# Shaping a nanobody against an arabinanase C-terminal domain

A lone tryptophan sits among the phenylalanines, methionines and leucines on the strands of this binding site, bordered by loops rich in charged residues. The target is an extracellular endo-alpha-(1->5)-L-arabinanase C-terminal domain-containing protein from Gammaproteobacteria, possibly just one domain of it.

Target sequence: MKKALTILLSMLLAGIAHGADLSSASLSGKWTFTHMILDGEKTVPVNLGMEFLPSGEVVNYSRAGKEKNRGNYVIDQGVITYTDKRGPQRWEVKQFDGDTLIVDHKGAEMFFTRP

Starting nanobody (VHH): QVQLQESGGGLVQAGGSLTLSCAVSGLISSIGNVGWFRQAPGKEREFVAAIDWDDGEPYYTDSVKGRFTISRDNAKNTVFLQMNSLKPEDTAVYYCAAMKKDFPFMFTNEAVFDYWGQGTQVTVSS

The predicted pose of the binder on its target:
Amino acid sequence: MKKALTILLSMLLAGIAHGADLSSASLSGKWTFTHMILDGEKTVPVNLGMEFLPSGEVVNYSRAGKEKNRGNYVIDQGVITYTDKRGPQRWEVKQFDGDTLIVDHKGAEMFFTRP
Amino acid sequence: QVQLQESGGGLVQAGGSLTLSCAVSGLISSIGNVGWFRQAPGKEREFVAAIDWDDGEPYYTDSVKGRFTISRDNAKNTVFLQMNSLKPEDTAVYYCAAMKKDFPFMFTNEAVFDYWGQGTQVTVSS
């Protein structure tokens, strides 16, 4: 009974956004935003760096690798809410395995990899 | 809630220069990036250049790197495209476009640009 409930609860949490094991700890560190897919069309590779900090901050880097600005993030049930001067954005996590992150934002799939 | 008006198009000889302007008005606080696309006769519209509205970081398609410069005048809410060393293949209608702050990164796919100007013709003669 308890083990069956635990398994069901784990599947429910992972199923909402497929964000199993997504946490501030597991997301922390550097990522490269490589590209986006929208309506089946892949964008040009942009290869922009960003770094999620355990503090809840996000550091965005220029193409030259210098700190550009900072935002904040919150993780809730497979959704990353990213906020900066441009306002909040909700990223629905589609895939996360520690080395690959795929989120959906307004129908665009945004692809991130560890550098 | 955002209006874009291009100006500065015209006829120029190959090797010449031209500056396009895009005046941005309306709900400016909602804008993420502003850029230029172009469409030659019988071709699909293609990305040319864009500038990050907040920090001024420019992005260019490969065919214009070193010849075109995108810049912004924050006080006038105007984006400029300085086009140098123009070639006949640069002949096109040039469109100013803007995207909402919904995306934190620069994208070059026209589908993510929400606002478009009417276009301005650039013709480069040999």
């Amino acid at each position: 009974m308890k083990k069956a409930l635990t398994i069901l609860l784990s599947m429910l949490l992972a199923g909402i956004a497929h964000g199993a094991d997504l946490s501030s700890a597991s997301l922390s560190g550097k990522w490269t935003f490589t590209h986006m897919i929208l309506d089946g069309e892949k964008t040009v590779p942009v290869n922009l760096g960003m770094e999620f900090l355990p503090s809840g901050e996000v550091v965005n880097y220029s193409r030259a690798g210098k700190e550009k600005n900072r935002g904040n993030y919150v993780i809730d049930q497979g959704v990353i809410t990213y906020t900066d001067k441009r306002g909040p954005q909700r990223w629905e996590v589609k895939q996360f395995d520690g080395d690959t992150l795929i989120v959906d934002h307004k129908g665009a799939e945004m692809f991130f990899t560890r550098p | 809630q955002v209006q874009l008006q291009e100006s500065g198009g015209g006829l120029v000889q190959a090797g010449g220069s031209l500056t396009l302007s895009c005046a941005v008005s309306g709900l400016i606080s909602s804008i993420g990036n502003v850029g230029w696309f172009r469409q030659a006769p019988g071709k699909e519209r293609e990305f040319v250049a864009a500038i990050d509205w907040d920090d001024g970081e420019p992005y260019y398609t490969d065919s214009v790197k070193g010849r075109f410069t995108i810049s912004r005048d924050n006080a006038k809410n105007t984006v400029f495209l300085q086009m140098n060393s123009l070639k006949p293949e640069d002949t096109a209608v040039y469109y100013c476009a803007a995207m909402k702050k919904d995306f934190p990164f620069m994208f070059t796919n026209e589908a993510v640009f929400d606002y478009w100007g009417q276009g301005t013709q650039v013709t480069v003669s040999s």

Every structure and binding outcome here is a prediction, with no experiment behind it. Residues are numbered sequentially along each chain, not by an antibody scheme. Each round makes a mutation in the parent sequence, the best binder design so far.

## Round 1: D55Q

In the binder's CDR2, D55 forms a salt bridge with the target's K68. Does D55Q retain, exceed or fall short of the parent's predicted binding?

It roughly retains it, and the parent stays unchanged. Q55 hydrogen-bonds to the target's N69 and rests against K85, which may compensate for the lost charge pair.

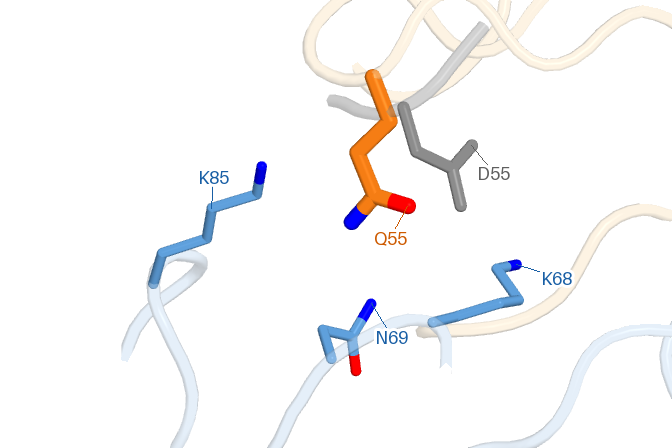
D55Q near the target's K68, N69 and K85, with the old side chain gray, the new one orange and target residues blue. Dashes in these pictures mark polar contacts in a single prediction; the discussion ignores those that don't recur across predictions.

## Round 2: F103D

F103 in CDR3 lies against the target's M36, H105 and A108, and its backbone hydrogen-bonds to R86. Should the F103D variant bind worse than the parent?

Yes, it is predicted to bind worse, and is dropped. No reliable pose emerges. A small, charged aspartate is probably a poor substitute for a ring on this largely nonpolar patch.

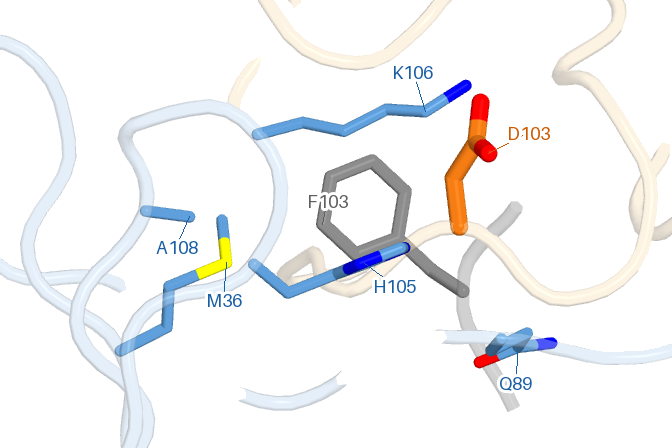
F103D laid onto the parent's pose, with the target's M36, H105, K106 and A108.

## Round 3: F107Q

The binder's F107, also in CDR3, touches the target's F33, M36 and T43. Could F107Q cost the binder some of its grip?

No, the predicted grip tightens, and F107Q joins the parent sequence. Q107 keeps only the M36 contact. Elsewhere, the binder's D52 switches its salt bridge from the target's K68 to K85, Y59 hydrogen-bonds to the target's P45 backbone, and F103 reaches the target's K106. The local contacts do not explain the gain, though shedding the ring may let the loops settle differently.

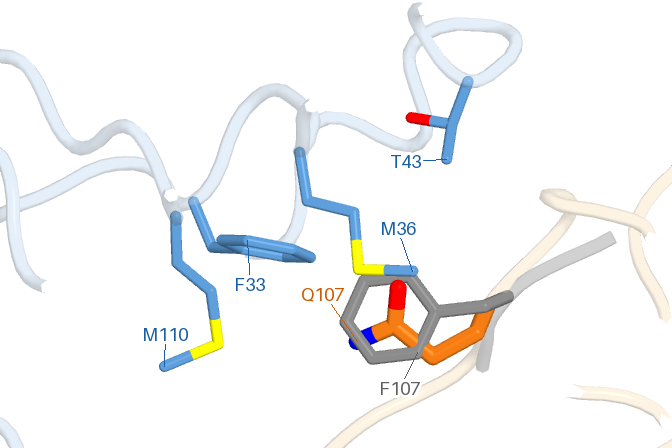
F107Q beside the target's F33, M36, T43 and M110.

## Round 4: T108S

T108 in CDR3 hydrogen-bonds to the backbone of the target's V44. Does T108S match, beat or trail the parent in predicted binding?

It trails far behind, yields no dependable pose and is discarded. Serine keeps the hydroxyl, so the missing methyl group may matter for packing or for orienting that bond.

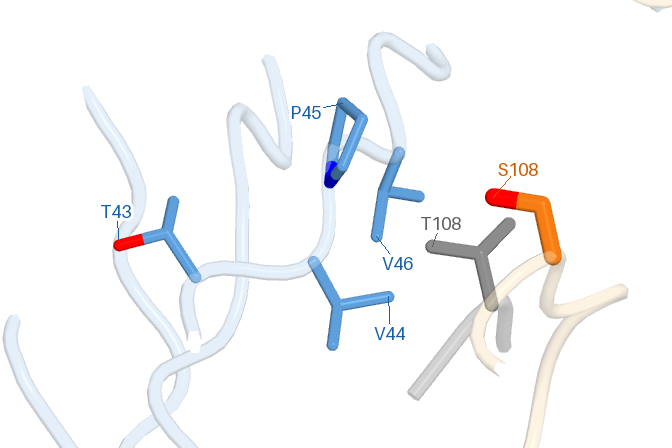
T108S alongside the target's T43, V44, P45 and V46.

## Round 5: V112M

V112 in CDR3 leans on the target's M36. Should we expect weaker binding from V112M?

Yes, the prediction is weaker, so valine stays. M112 reaches the target's L38 and T43 as well as M36, but the binder's Y59 loses the target's P45 and V46, and F103 loses K106. The longer side chain may gain its contacts by nudging the rest of the binder out of place.

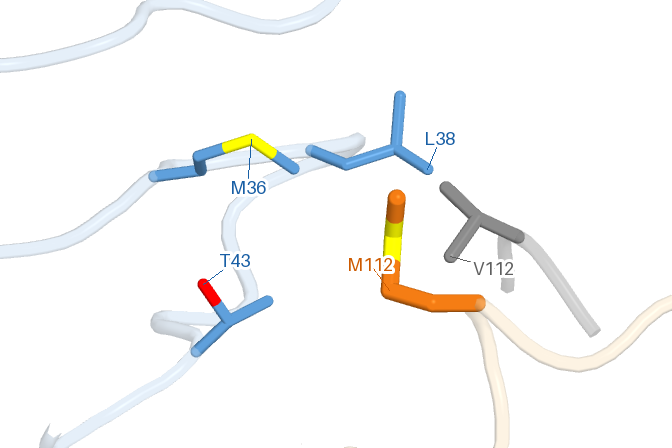
V112M with the target's M36, L38 and T43.

## Round 6: F105Q

The binder's F105, in CDR3, nestles among the target's F33, M50, Y82, W91 and F112, with a backbone hydrogen bond to R86. Could F105Q loosen the binder's hold?

Yes, the modelled hold loosens, and the mutation is set aside. Q105 still touches the target's F33 but turns toward P45 and N47, hydrogen-bonding to the backbone of N47 and L48. These bonds apparently cannot repay the loss of a ring in a hydrophobic pocket.

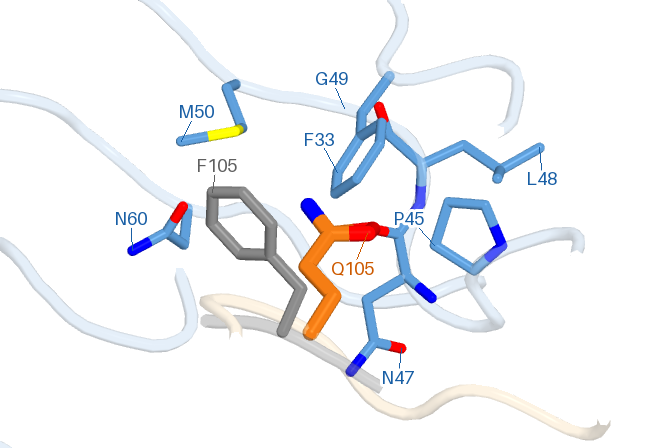
F105Q near the target's F33, P45, N47, L48 and M50.

## Round 7: N109Y

N109 in CDR3 touches the target's M36 and T43 and hydrogen-bonds to the E41 backbone. Does N109Y keep, surpass or fall below the parent's predicted binding?

It falls below and is not kept. Y109 contacts only T43, and the binder's G32 loses its backbone bond to the target's R86. The ring may be too bulky to sit where asparagine does.

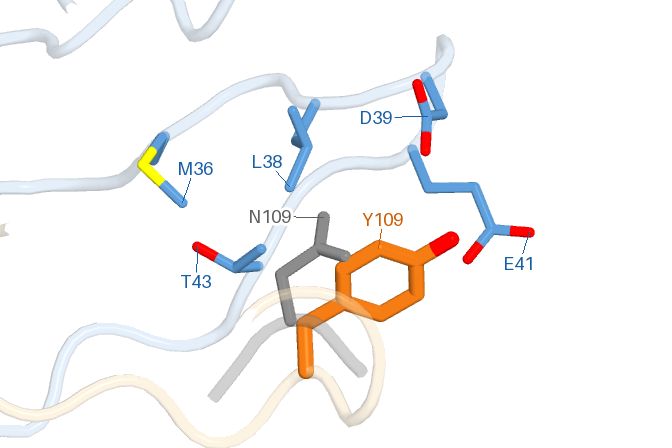
N109Y beside the target's M36, L38, E41 and T43.

## Round 8: E110Q

The binder's E110, in CDR3, has no lasting contact with the target. Should the E110Q variant bind less well than the parent?

No, it is expected to bind better, and it becomes the parent. Q110 rests against the target's E41 and hydrogen-bonds to it, while the binder's E57 gains contact with the target's S62 and R63. Swapping acid for amide probably turns a repulsion from E41 into an attraction.

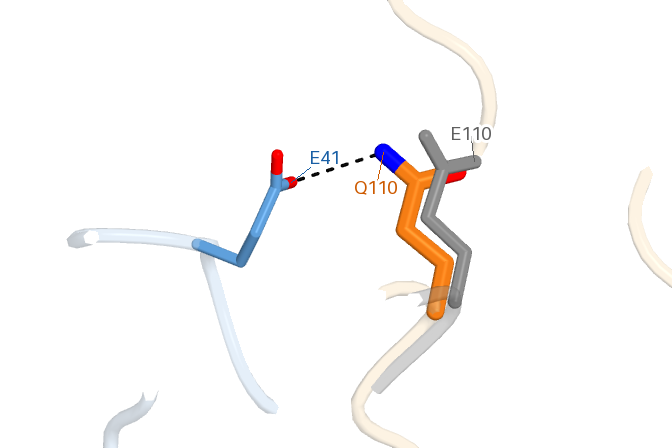
E110Q and the target's E41.

## Round 9: D102G

D102 in CDR3 makes a salt bridge with the target's K106 and a backbone hydrogen bond to H105. Could D102G cost the binder some grip?

Yes, the predicted grip loosens greatly, and aspartate stays. The variant has no convincing pose. Glycine removes the charge and adds flexibility, and either could unsettle this stretch of the loop.

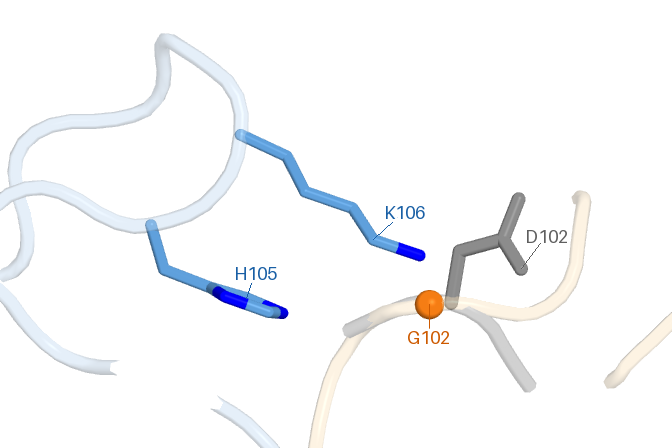
D102G with the target's H105 and K106.

## Round 10: N109H

In the current parent, the binder's N109 touches just the target's M36. Does N109H retain, exceed or fall short of the parent's computed binding?

It falls short and is dropped. H109 touches the target's L38, E41 and T43, hydrogen-bonding to E41 and the L38 backbone. However, the binder's Q110 loses E41 and Q107 loses the target's F33. As with tyrosine, a ring here seems to disturb contacts elsewhere.

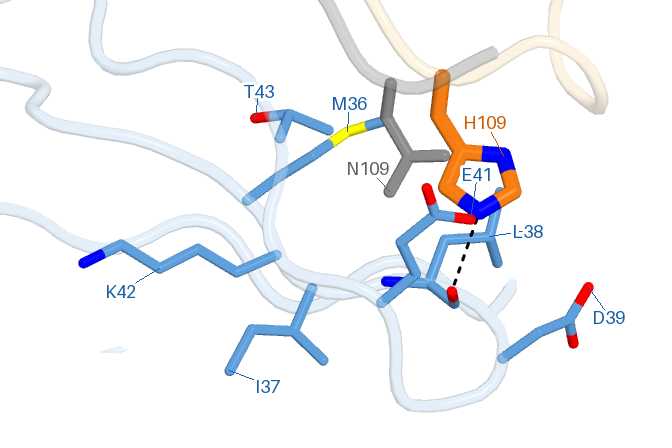
N109H among the target's M36, L38, E41 and T43.

## Round 11: Y59F

Y59 in CDR2 lies against the target's L48 and R63. Should Y59F be expected to weaken binding?

No, predicted binding is far better, and Y59F is carried forward. F59 keeps R63 and trades L48 for the target's V44 and V46, while the binder's N109 regains the target's T43. Without its hydroxyl, the ring can probably settle against the valines without burying a polar group.

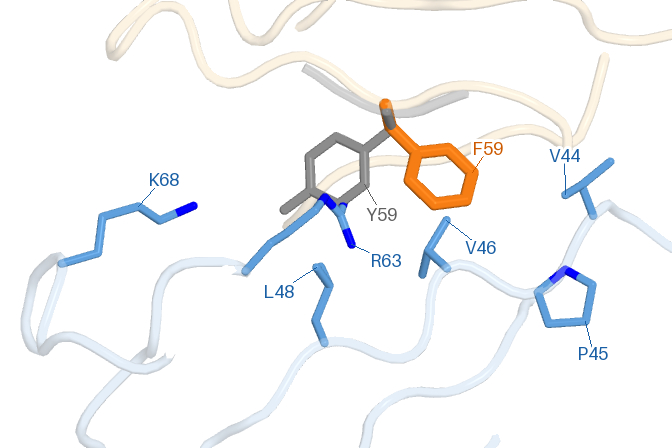
Y59F with the target's V44, V46, L48 and R63.

## Round 12: P104G

P104 in CDR3 sits against the target's Q89, W91 and M110. Could P104G slacken the binder's grip?

Yes, the computed grip slackens, so proline remains. G104 makes a backbone hydrogen bond to the target's R86, but the binder's F103 and F105 lose theirs. Proline likely supplies both packing and the stiffness that positions its neighbors.

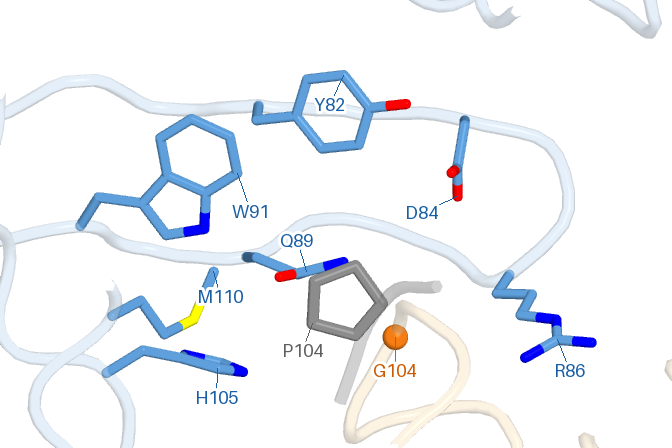
P104G near the target's R86, Q89, W91 and M110.

## Round 13: A111I

A111 in CDR3 touches the target's L38. Does A111I equal, improve on or trail the parent's predicted binding?

It trails by a wide margin and is rejected. With no trustworthy pose to inspect, the cause is uncertain, but there may be too little room for a branched side chain.

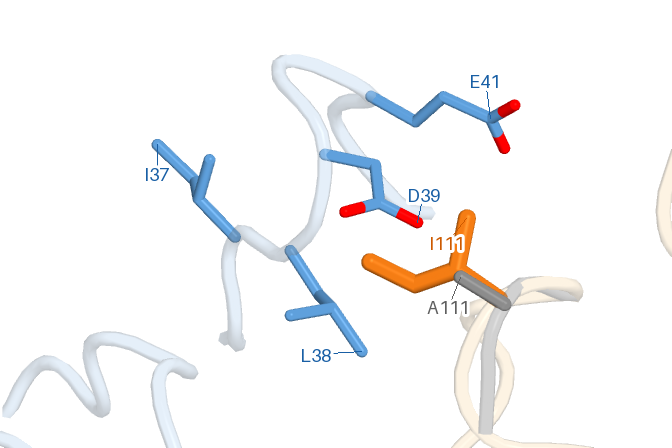
A111I laid onto the parent's pose, beside the target's I37, L38, D39 and E41.

## Round 14: F105M

The binder's F105 now contacts the target's F33, L48, M50, Y82, W91 and F112, and its backbone still bonds to R86. Should F105M bind worse than the parent?

Yes, far worse by prediction, and it is discarded. M105 keeps F33, L48 and M50 but loses Y82, W91, F112 and the R86 bond. Hydrophobicity alone seems insufficient, as the pocket appears to favor a broad aromatic ring.

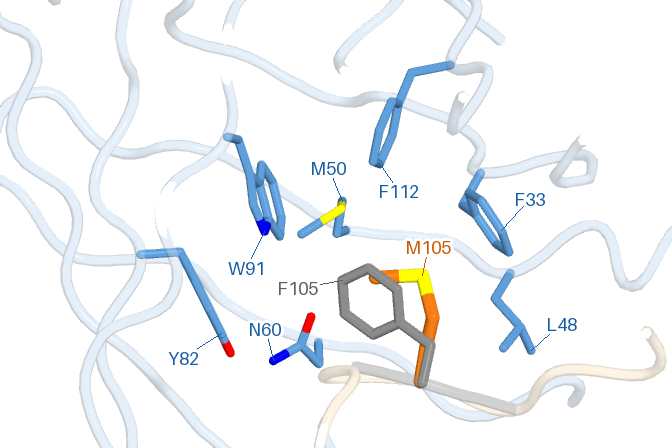
F105M among the target's F33, L48, M50, Y82, W91 and F112.

## Round 15: G32L

G32 in CDR1 makes a backbone hydrogen bond to the target's R86. Could G32L cost the binder some of its hold?

Yes, the predicted hold weakens sharply, and glycine stays. L32 presses against R86, but the backbone bond disappears, as do the bonds from the binder's N33, D52 and F103 to that arginine. Leucine probably crowds R86 out of this network, and new salt bridges to the target's K68 and K85 do not appear to compensate.

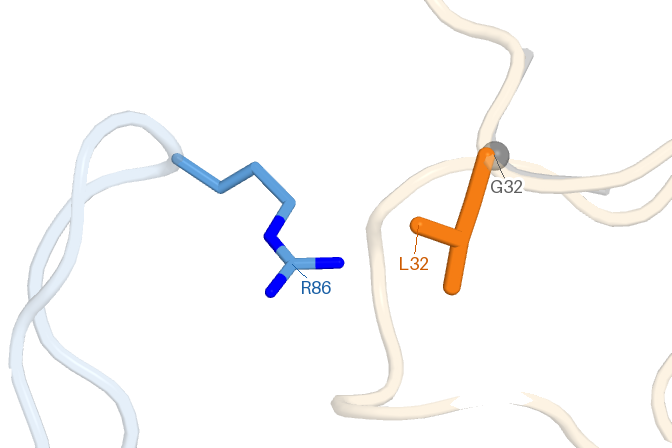
G32L and the target's R86.

## Round 16: F105G

The parent's F105 fills the target's pocket lined by F33, L48, M50, Y82, W91 and F112. Does F105G retain, exceed or fall short of the parent's modelled binding?

It falls far short and is dropped. G105 only grazes L48, and the pose shifts. The binder's P104 moves against the target's F33 and L48, while G32 and N33 lose their bonds to the target's R86. The ring evidently helps fix the position of the whole binder.

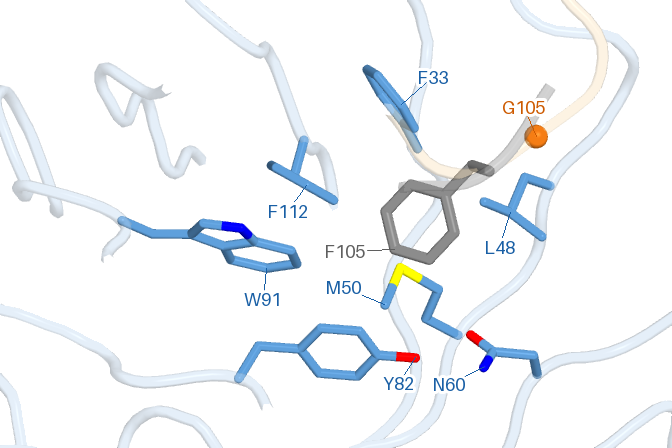
F105G with the target's F33, L48, M50, Y82, W91 and F112.

## Round 17: D55E

D55 in CDR2 rests against the target's K68 and forms a salt bridge with it. Should we expect D55E to bind worse than the parent?

No, predicted binding is about the same, and the parent stands. E55 still touches K68, hydrogen-bonds to the target's N69 and moves the salt bridge to K85, while the binder's N109 loses the target's E41 and T43. As with glutamine, this polar edge seems to offer interchangeable partners.

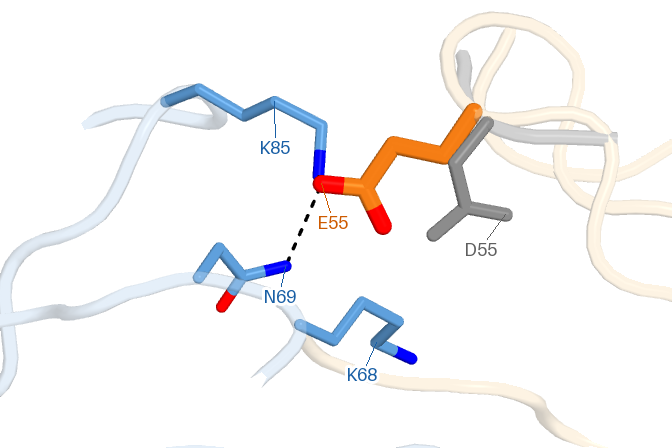
D55E near the target's K68, N69 and K85.

## What the target asks of a binder

The best design is Y59F/F107Q/E110Q. It is predicted to bind far better than the starting nanobody, and its interface is modelled with confidence.

Final sequence: QVQLQESGGGLVQAGGSLTLSCAVSGLISSIGNVGWFRQAPGKEREFVAAIDWDDGEPFYTDSVKGRFTISRDNAKNTVFLQMNSLKPEDTAVYYCAAMKKDFPFMQTNQAVFDYWGQGTQVTVSS

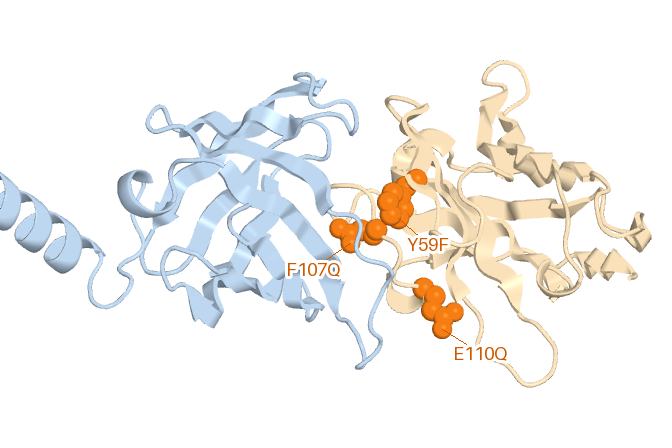
The final complex, with the target pale blue, the binder pale orange and the side chains changed by Y59F/F107Q/E110Q as orange spheres.

The predictions favor a CDR3 anchored by F105 in the target's aromatic pocket around F33, Y82, W91 and F112. Next to that anchor, they favor a rigid P104, a ring at 103 and an acidic D102 facing the target's K106. In CDR1, a glycine at 32 seems to leave the target's R86 room for its network of bonds.

Along the target's stretch from M36 to V46, the preferred binder residues are phenylalanine at 59, glutamine at 107 and 110, threonine at 108, and compact side chains at 109, 111 and 112. Binder position 55 tolerates aspartate, glutamate or glutamine.

The predictions argue against replacing the rings at 103 and 105 with non-aromatic residues, putting glycine at 102 or 104, placing an acid by the target's E41, or adding bulk at 32, 109, 111 or 112. Extra contacts at one position can come at the expense of those elsewhere.